# Editing a minibinder against bacterial aminomethyltransferase

The binder covers a patch of bacterial aminomethyltransferase where strands, loops and helices meet, presenting hydrophobic side chains, exposed backbone and several arginines. Two helices of the 69-residue minibinder lie across this surface.

Target sequence: MMELKKTPLNQIHKDLGARMVPFAGWEMPVQYTGVIDEHTTVRAKVGLFDVSHMGEIFIAGQKALDAVQMLTTNDASKLTDGQVQYTLLCYHNGGIVDDVTLYRFNAQRFMLCVNASNTEKDFEWIKSNAGNIAKVENLSEEFAQIAIQGPLSANCLQDLCKDVDLSSIGYYHFKTGLIEGMDAVISRTGYTGEDGFEIYIPPEMALPVWNKILDLGKPYGIKPIGLGARDTLRLEMGYLLYGNELSKDTTPLEAGLERFIDLKKNDFIGKKSLEYQIKTGIKKRLIGFEMIEHGIGRSNNRILAGDKCIGNVTSGTMSPSLGRPIGMGYVESDFSNAGREIGVEIRNRIVKGRIVKKRFYPGGSTCK

Starting binder: RLEELEDDVDEAYEKYYKSAEKGRKLLEKDGYEPENWSEETKETIEKVKRYLSELNVKIFRFFYYVRSQ

Predicted structure:
């Protein structure tokens, strides 16, 4: 039996009464007070997430920007120092290695924040493709990562980082500063659709920082947030999850991520395959749906137009904000239009649903 | 086992659905302002929230199990 990895905050989650589950090889909290309470707290106030299971991979050197441009689909040359970018890593055939956020410290130093399940795969892939022109380091064990998300996030965090004015950090930007006397990266990024921050700190500081944020956040109603609410929050925004919507068997074009692909930049891994796919036609597309009849769409459930199977579900949940079942899945492109009535096959029953825009929840406090 | 995880989702959904229907009927009588709710309405709404949270946990575990296979 392989032992589950534990973040530096593993024991405090248990002490706070969290229900613990395996996730991506880690022992992680799924909930504390309950998914609905936690979800609602993030949407209305502020929540605190342990995301230390995510990976951090650095690319450095005189050719670091060249390496990043070759490895990623987006145009990293548009980044300024202190800016963050969503981008993709693709195989030569156009399938997705991972979706990541790219941090520019300067033109010779970049960090990728990568999905927990993909950290070793991404490190090996990046090193094999760019290790001859840039220094590639997996520094994931050198960081804990904490997310603070919700409209009151800055109120909870500001007194902990007095050398940085949080209002000076733009959406998808970061600054370095001192948290409890230690260097920290403070990024105005999230996975909730709400305003918020993700901070990167030394692992030994994780517990004192976590406890201090909870204490400072008490007047604002802060709560710890588990993976259950993290999933409902991201799904309501139509945000994608590697292993559900994204895999080696899907391309960013099929996933509706074309705005994060810059085909005008110099060559990058997967560019030829993506260009060919545009030329020959995108045959399946990621859609959002809501259920009309009673039922929760589940992974690999068939999606039907009449009697014809047109695709499969990738994610489903009961939306706390909307009060109804929602999901995502891939369908044949000819059947992907919003408003289309569909069937979802659940345990031998065809349950009626409708294709809708993937952004199910229209609100959110993101400071765009 | 996949069948057991599917059964867990089905059972949690049934509990949620029944409590939500009862809650809807009580809200039609008491109104939607919480200060006007009877004790039965308050208890029912709290159960709805608890069952919905359990449903979401079961759904989360199901999707993770399937993608781990």
């Amino acid at each position: 039996m392989m032992e589950l990895k534990k973040t530096p905050l593993n024991q405090i989650h248990k002490d706070l009464g969290a229900r613990m589950v395996p996730f991506a090889g880690w022992e992680m909290p799924v909930q504390y007070t309950g998914v609905i309470d936690e979800h609602t707290t993030v949407r209305a106030k502020v929540g605190l997430f342990d995301v230390s299971h995510m990976g951090e991979i650095f690319i450095a050197g005189q050719k670091a920007l060249d390496a990043v441009q070759m490895l990623t689909t987006n145009d990293a040359s548009k980044l300024t120092d202190g800016q963050v970018q969503y981008t993709l890593l693709c195989y030569h055939n156009g399938g997705i290695v991972d979706d990541v956020t790219l941090y520019r410290f300067n033109a010779q130093r970049f960090m990728l924040c990568v999905n927990a399940s993909n950290t070793e795969k991404d490190f090996e892939w990046i090193k094999s493709n760019a290790g001859n022109i840039a220094k590639v380091e997996n520094l994931s064990e050198e960081f804990a990562q904490i997310a603070i998300q919700g409209p009151l996030s800055a109120n909870c965090l500001q007194d902990l980082c007095k050398d940085v004015d949080l209002s000076s950090i733009g959406y998808y930007h970061f600054k370095t500063g001192l948290i409890e006397g230690m260097d920290a990266v403070i990024s105005r990024t999230g996975y909730t659709g709400e305003d918020g921050f993700e901070i990167y700190i030394p692992p030994e500081m994780a517990l004192p920082v976590w406890n201090k944020i909870l204490d400072l956040g008490k007047p604002y109603g802060i709560k710890p947030i588990g993976l259950g609410a993290r999933d409902t929050l991201r799904l309501e925004m139509g945000y994608l999850l590697y292993g559900n919507e994204l895999s080696k068997d899907t391309t960013p074009l099929e996933a509706g991520l074309e705005r994060f692909i810059d085909l005008k930049k110099n060559d990058f891994i997967g560019k030829k395959s993506l260009e060919y796919q545009i030329k020959t036609g995108i045959k399946k597309r990621l859609i959002g749906f809501e259920m009309i009849e009673h039922g929760i769409g589940r992974s690999n459930n068939r999606i039907l137009a009449g009697d014809k199977c047109i695709g499969n579900v990738t994610s489903g949940t009961m939306s706390p904000s909307l009060g109804r079942p929602i999901g995502m899945g891939y369908v044949e492109s000819d059947f992907s239009n919003a408003g289309r009535e569909i069937g979802v096959e659940i345990r031998n029953r065809i349950v009626k649903g409708r294709i809708v825009k993937k952004r199910f929840y229209p609100g959110g406090s993101t400071c765009k | 086992r996949l069948e057991e995880l599917e059964d867990d989702v089905d059972e949690a959904y049934e509990k949620y659905y029944k409590s939500a229907e009862k809650g809807r009927k009580l809200l039609e009588k008491d109104g939607y302002e919480p200060e006007n709710w009877s004790e039965e309405t308050k208890e029912t709404i709290e159960k709805v929230k608890r069952y919905l949270s359990e449903l979401n946990v079961k759904i989360f575990r199901f999707f993770y199990y399937v993608r781990s296979q």

All structures and binding outcomes here are computed, and none has been tested experimentally. Each round edits the running best, initially the starting binder, and is judged against it.

## Round 1: Asp10Ser

Problem: Asp10, on the binder's first helix, forms salt bridges with target Arg298 and Arg347. Is Asp10Ser an upgrade?

Solution: No, it is a predicted sidegrade and is not kept. Serine hydrogen-bonds to Arg347, which may partly offset the loss of both bridges and some contacts elsewhere.

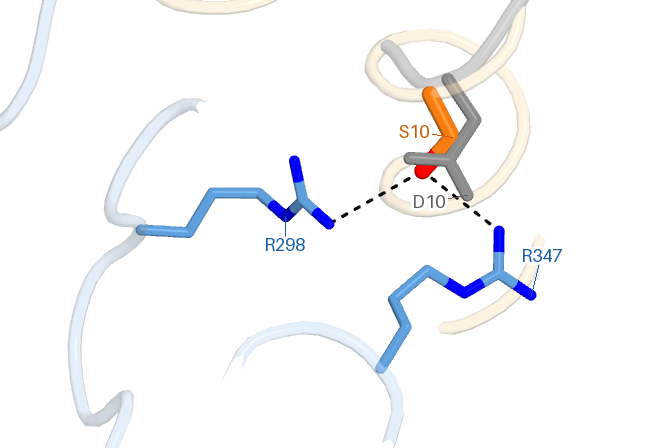
Asp10Ser beside target Arg298 and Arg347, with the old side chain gray, the new one orange and target residues blue. These views use one predicted model apiece and draw its polar contacts as dashes; the text follows the consensus of the predictions, so the two can differ.

## Round 2: Ser53Glu

Problem: Ser53, on the binder's second helix, touches target Gly34 and Val35 and hydrogen-bonds to the backbone of Val35 and Ile36. Would the Ser53Glu variant lose grip?

Solution: Yes, its grip is predicted to loosen. Glutamate adds a backbone bond to target Asp37, but binder Glu54, Asn56 and Val57 lose contacts. The longer side chain may displace its neighbours.

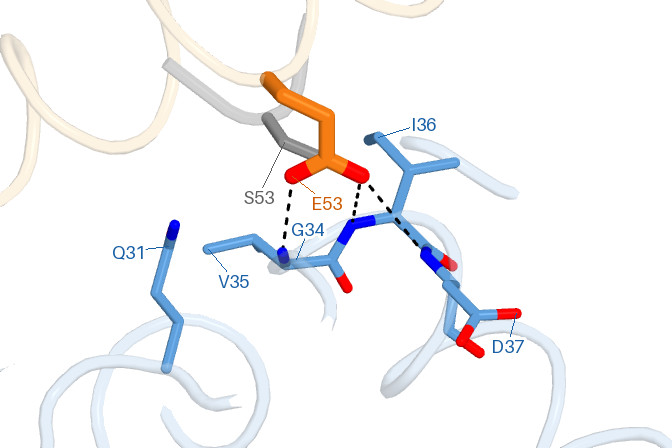
Ser53Glu with target Gly34, Val35, Ile36 and Asp37.

## Round 3: Ser53Ile

Problem: Binder Ser53 bonds to the backbone of target Val35 and Ile36. Would you expect Ser53Ile to help engagement?

Solution: No, it is expected to hinder engagement severely. No reliable bound arrangement emerges. Isoleucine lacks the hydroxyl, and its branched shape probably crowds the site.

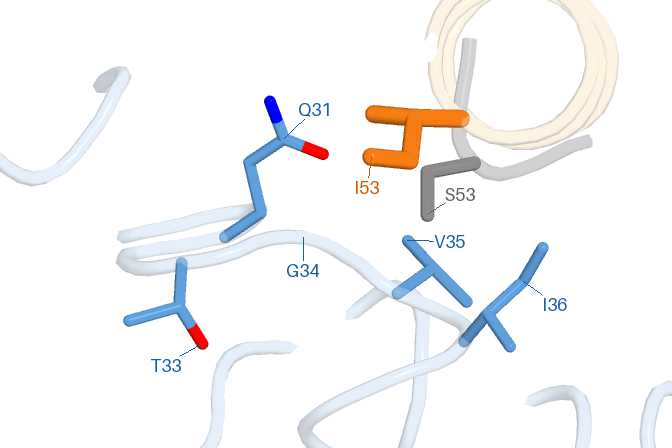
Ser53Ile with target Gly34, Val35 and Ile36.

## Round 4: Ser53Met

Problem: Binder Ser53 rests against target Gly34 and Val35. Predict the effect of Ser53Met on complex formation.

Solution: Complex formation is predicted to be strongly disfavoured, and the binder's placement is uncertain. Even a flexible side chain fares poorly, suggesting that this spot needs something small and polar.

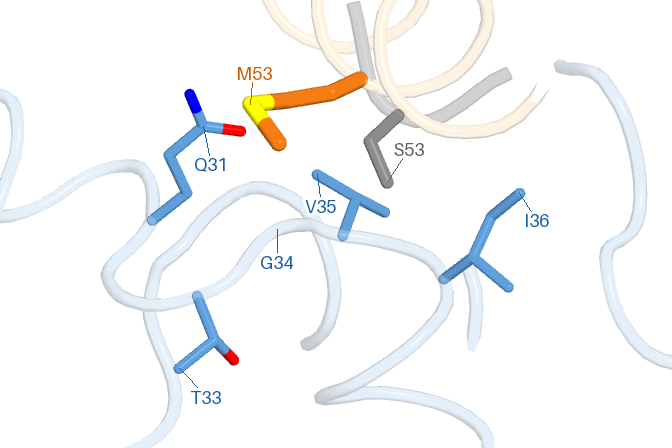
Ser53Met with target Gly34, Val35 and Ile36.

## Round 5: Asp7Pro

Problem: Asp7, on the binder's first helix, forms a salt bridge with target Arg347. Is Asp7Pro an upgrade?

Solution: No, it is a predicted downgrade. Proline only grazes Arg347, and binder Glu6 also loses its bridge to that arginine. Besides removing a charge, proline may distort the helix.

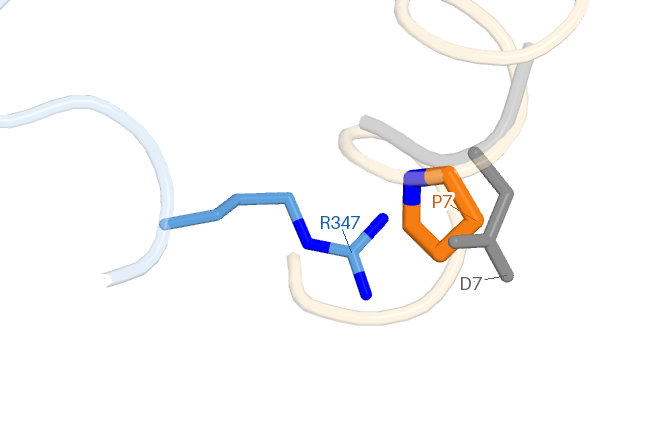
Asp7Pro with target Arg347.

## Round 6: Asp10Tyr

Problem: Binder Asp10 pairs with target Arg298 and Arg347. If the Asp10Tyr variant were made, would it lose grip?

Solution: Yes, its modelled grip loosens, and its contacts cannot be assigned reliably. Since uncharged serine is tolerated here, tyrosine's bulk is a likelier cause than the missing charge.

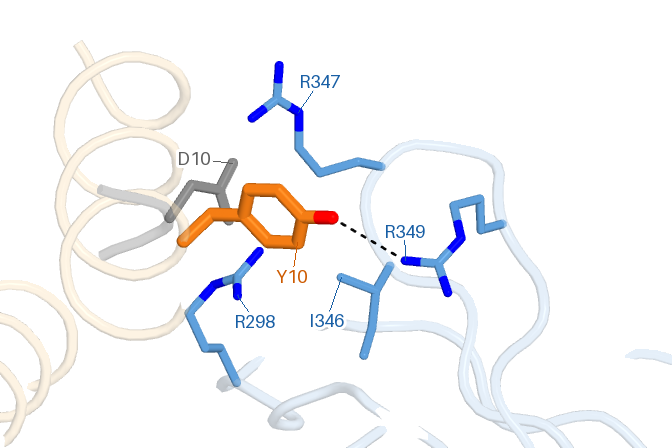
Asp10Tyr with target Arg298, Ile346, Arg347 and Arg349.

## Round 7: Phe60Ile

Problem: Phe60, on the binder's second helix, nestles among target Phe23, Val30, Leu227 and Asp231. Would you expect Phe60Ile to help engagement?

Solution: No, it is predicted to hinder engagement. The bound geometry is uncertain, but the shorter isoleucine probably cannot fill this largely hydrophobic pocket as the ring does.

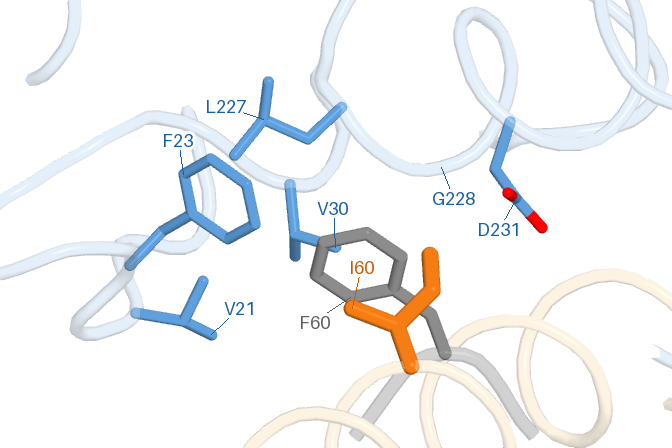
Phe60Ile with target Phe23, Val30, Leu227 and Asp231.

## Round 8: Tyr13Lys

Problem: Tyr13, on the binder's first helix, lies along the target loop of His294, Gly295 and Ile296, hydrogen-bonding to the Gly295 backbone. Predict how Tyr13Lys affects complex formation.

Solution: Complex formation is predicted to be strongly disfavoured, with no dependable bound structure. A flexible, charged chain is probably a poor substitute for a flat ring and its hydroxyl.

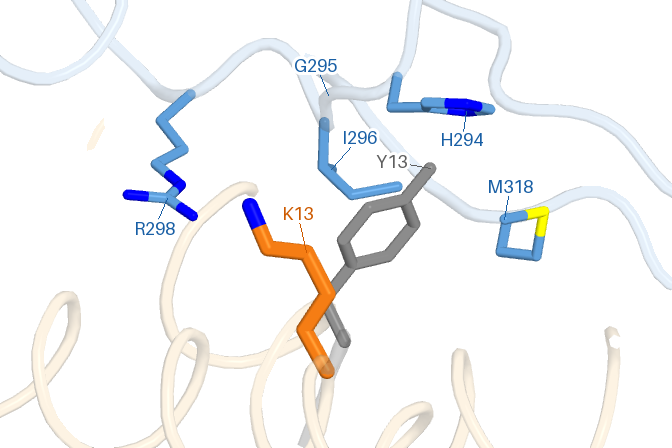
Tyr13Lys overlaid on the earlier design's pose, with target His294, Gly295 and Ile296.

## Round 9: Ile59Ser

Problem: Ile59, on the binder's second helix, contacts target Ile296 and Thr317. Is Ile59Ser an upgrade?

Solution: No, it is more of a sidegrade in the predictions, so isoleucine stays. Serine only brushes the target, but binder Asn56 gains a backbone bond to target Met318, and binder Phe63 reaches target Val313. These gains may compensate.

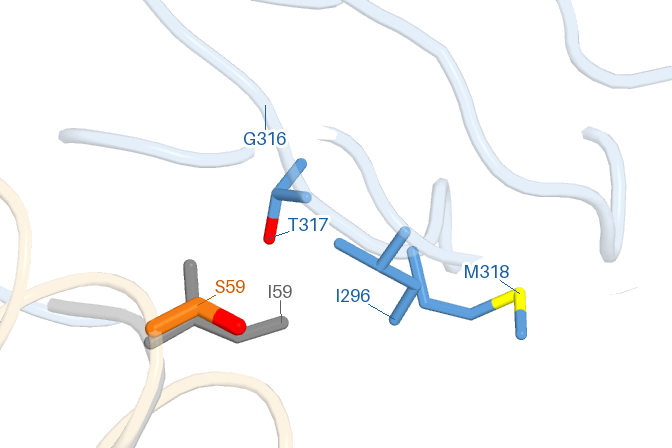
Ile59Ser with target Ile296, Gly316, Thr317 and Met318.

## Round 10: Leu55Arg

Problem: Leu55, on the binder's second helix, leans on target Met318. Would the Leu55Arg variant lose grip?

Solution: Yes, its grip is predicted to loosen greatly, and the binder cannot be placed with confidence. Arginine probably disrupts the hydrophobic cluster that binder Tyr16, Leu52 and Leu55 form around the methionine.

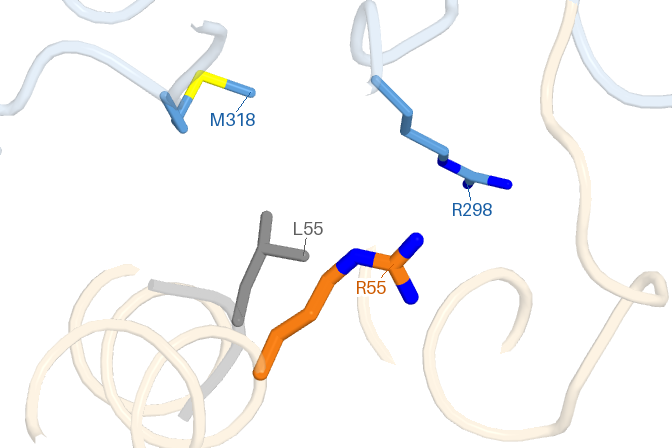
Leu55Arg overlaid on the earlier design's pose, with target Arg298 and Met318.

## Round 11: Glu54Trp

Problem: Glu54, on the binder's second helix, forms a salt bridge with target Arg19. Would you expect Glu54Trp to help engagement?

Solution: No, it is expected to hinder engagement. Tryptophan finds no lasting contact, and binder Lys58 now lies near Arg19. An attraction appears to give way to repulsion.

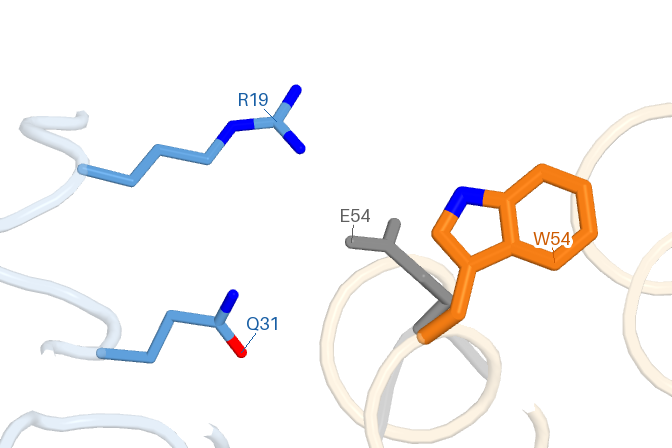
Glu54Trp with target Arg19 and Gln31.

## Round 12: Tyr17Leu

Problem: Tyr17, on the binder's first helix, touches target His294. Predict the effect of Tyr17Leu on complex formation.

Solution: Complex formation is predicted to be strongly favoured, and this variant becomes the running best. Leucine still touches His294, while binder Arg61 and Tyr64 lose some packing, so the contacts do not explain the gain. Leucine's preference for helices may contribute.

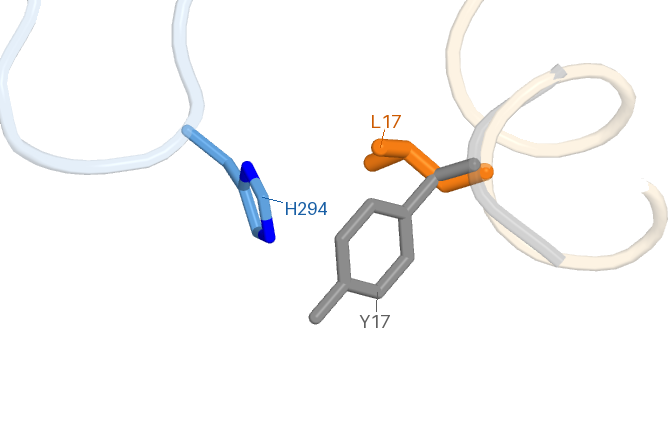
Tyr17Leu with target His294.

## Round 13: Ser53Met

Problem: With Leu17 in the binder, its Ser53 still bonds to the backbone of target Val35 and Ile36. Is Ser53Met an upgrade in this setting?

Solution: No, it is again a large predicted downgrade with no trustworthy bound arrangement. The edit on the other helix apparently makes no room for methionine.

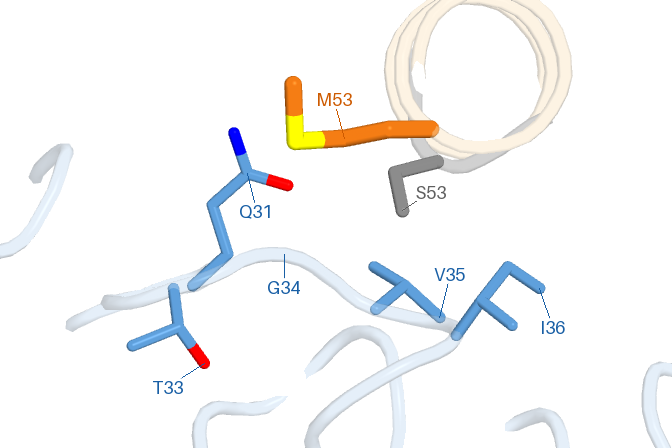
Ser53Met with target Gln31, Thr33, Gly34, Val35 and Ile36.

## Round 14: Glu6Trp

Problem: Glu6, on the binder's first helix, lies against target Arg347 and forms a salt bridge with it. Would the Glu6Trp variant lose grip?

Solution: No, its grip is predicted to tighten, and the edit joins Tyr17Leu in the running best. Trp6 contacts target Arg298, Ile346 and Arg347 and makes a backbone hydrogen bond with Arg298. Broad aromatic rings pair well with arginines, which plausibly outweighs the lost bridge.

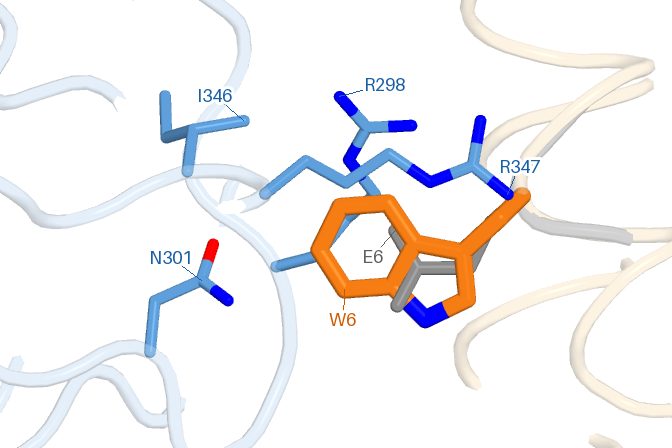
Glu6Trp with target Arg298, Asn301, Ile346 and Arg347.

## Round 15: Tyr13Leu

Problem: Binder Tyr13 covers target His294, Gly295 and Ile296 and bonds to the Gly295 backbone. Would you expect Tyr13Leu to help engagement?

Solution: No, it is predicted to hinder engagement. Leucine still touches Gly295 and Ile296 but loses His294 and the hydrogen bond, and binder Asn56 loses its bond to target Met318. Together with the lysine result, this suggests that both ring and hydroxyl matter.

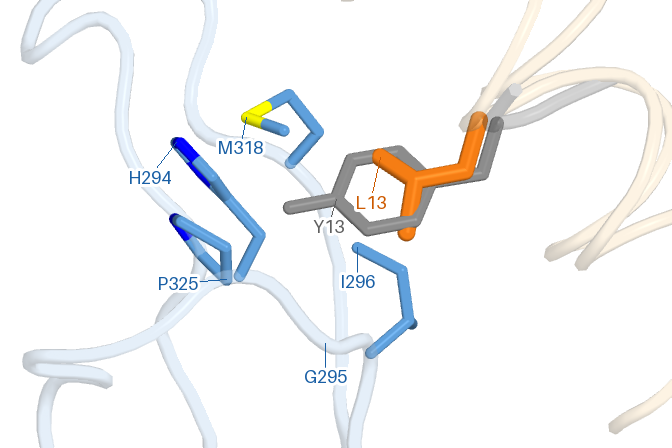
Tyr13Leu with target His294, Gly295, Ile296 and Met318.

## Round 16: Tyr64Glu

Problem: Tyr64, on the binder's second helix, rests on target Pro22 and Phe23 and hydrogen-bonds to the Ala24 backbone. Predict how Tyr64Glu affects complex formation.

Solution: Complex formation is predicted to be favoured, and the edit is kept. Glutamate gives up Pro22 but retains the Phe23 contact and the Ala24 bond. Binder Phe60 gains target Val21, while binder Trp6 loses target Ile346. The backbone bond may matter more here than the ring.

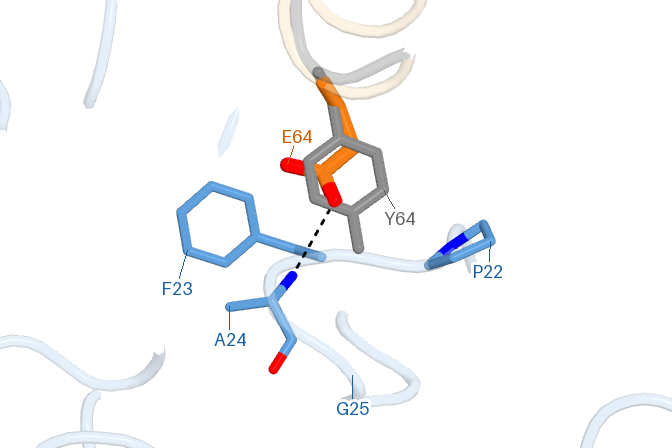
Tyr64Glu with target Pro22, Phe23, Ala24 and Gly25.

## Glu6Trp + Tyr17Leu + Tyr64Glu

The best design overall carries these three edits and is predicted to bind far better than the start, with a confidently modelled interface.

Final binder: RLEELWDDVDEAYEKYLKSAEKGRKLLEKDGYEPENWSEETKETIEKVKRYLSELNVKIFRFFEYVRSQ

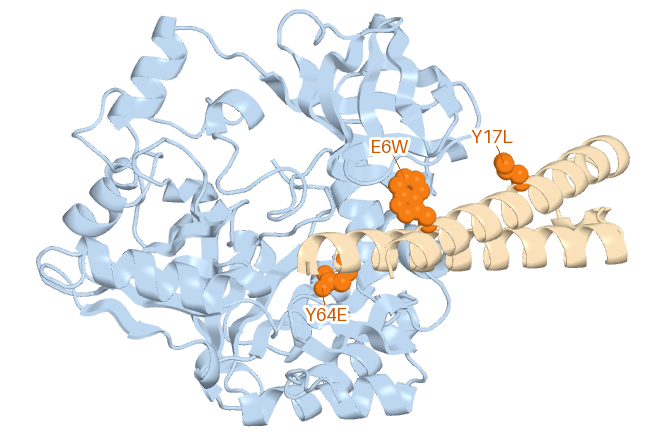
The whole final complex, with the target pale blue, the binder pale orange and the side chains that differ from the start as orange spheres.

On the binder's first helix, the predictions favour tryptophan at 6 and aspartate at 7 facing the target's arginines, with a compact polar residue at 10. They prefer tyrosine at 13 and leucine at 17 along the target's His294 loop.

On the second helix, they favour a small hydrogen-bonding residue at 53, an acid at 54, a hydrophobic side chain at 55 and an aromatic ring at 60. Glutamate suits 64, where it keeps a bond to the target backbone, and 59 accepts either isoleucine or serine.

The predictions argue against bulk at 10 or 53, proline at 7, positive charge at 13 or 55, and trading away the acid at 54 or the rings at 13 and 60.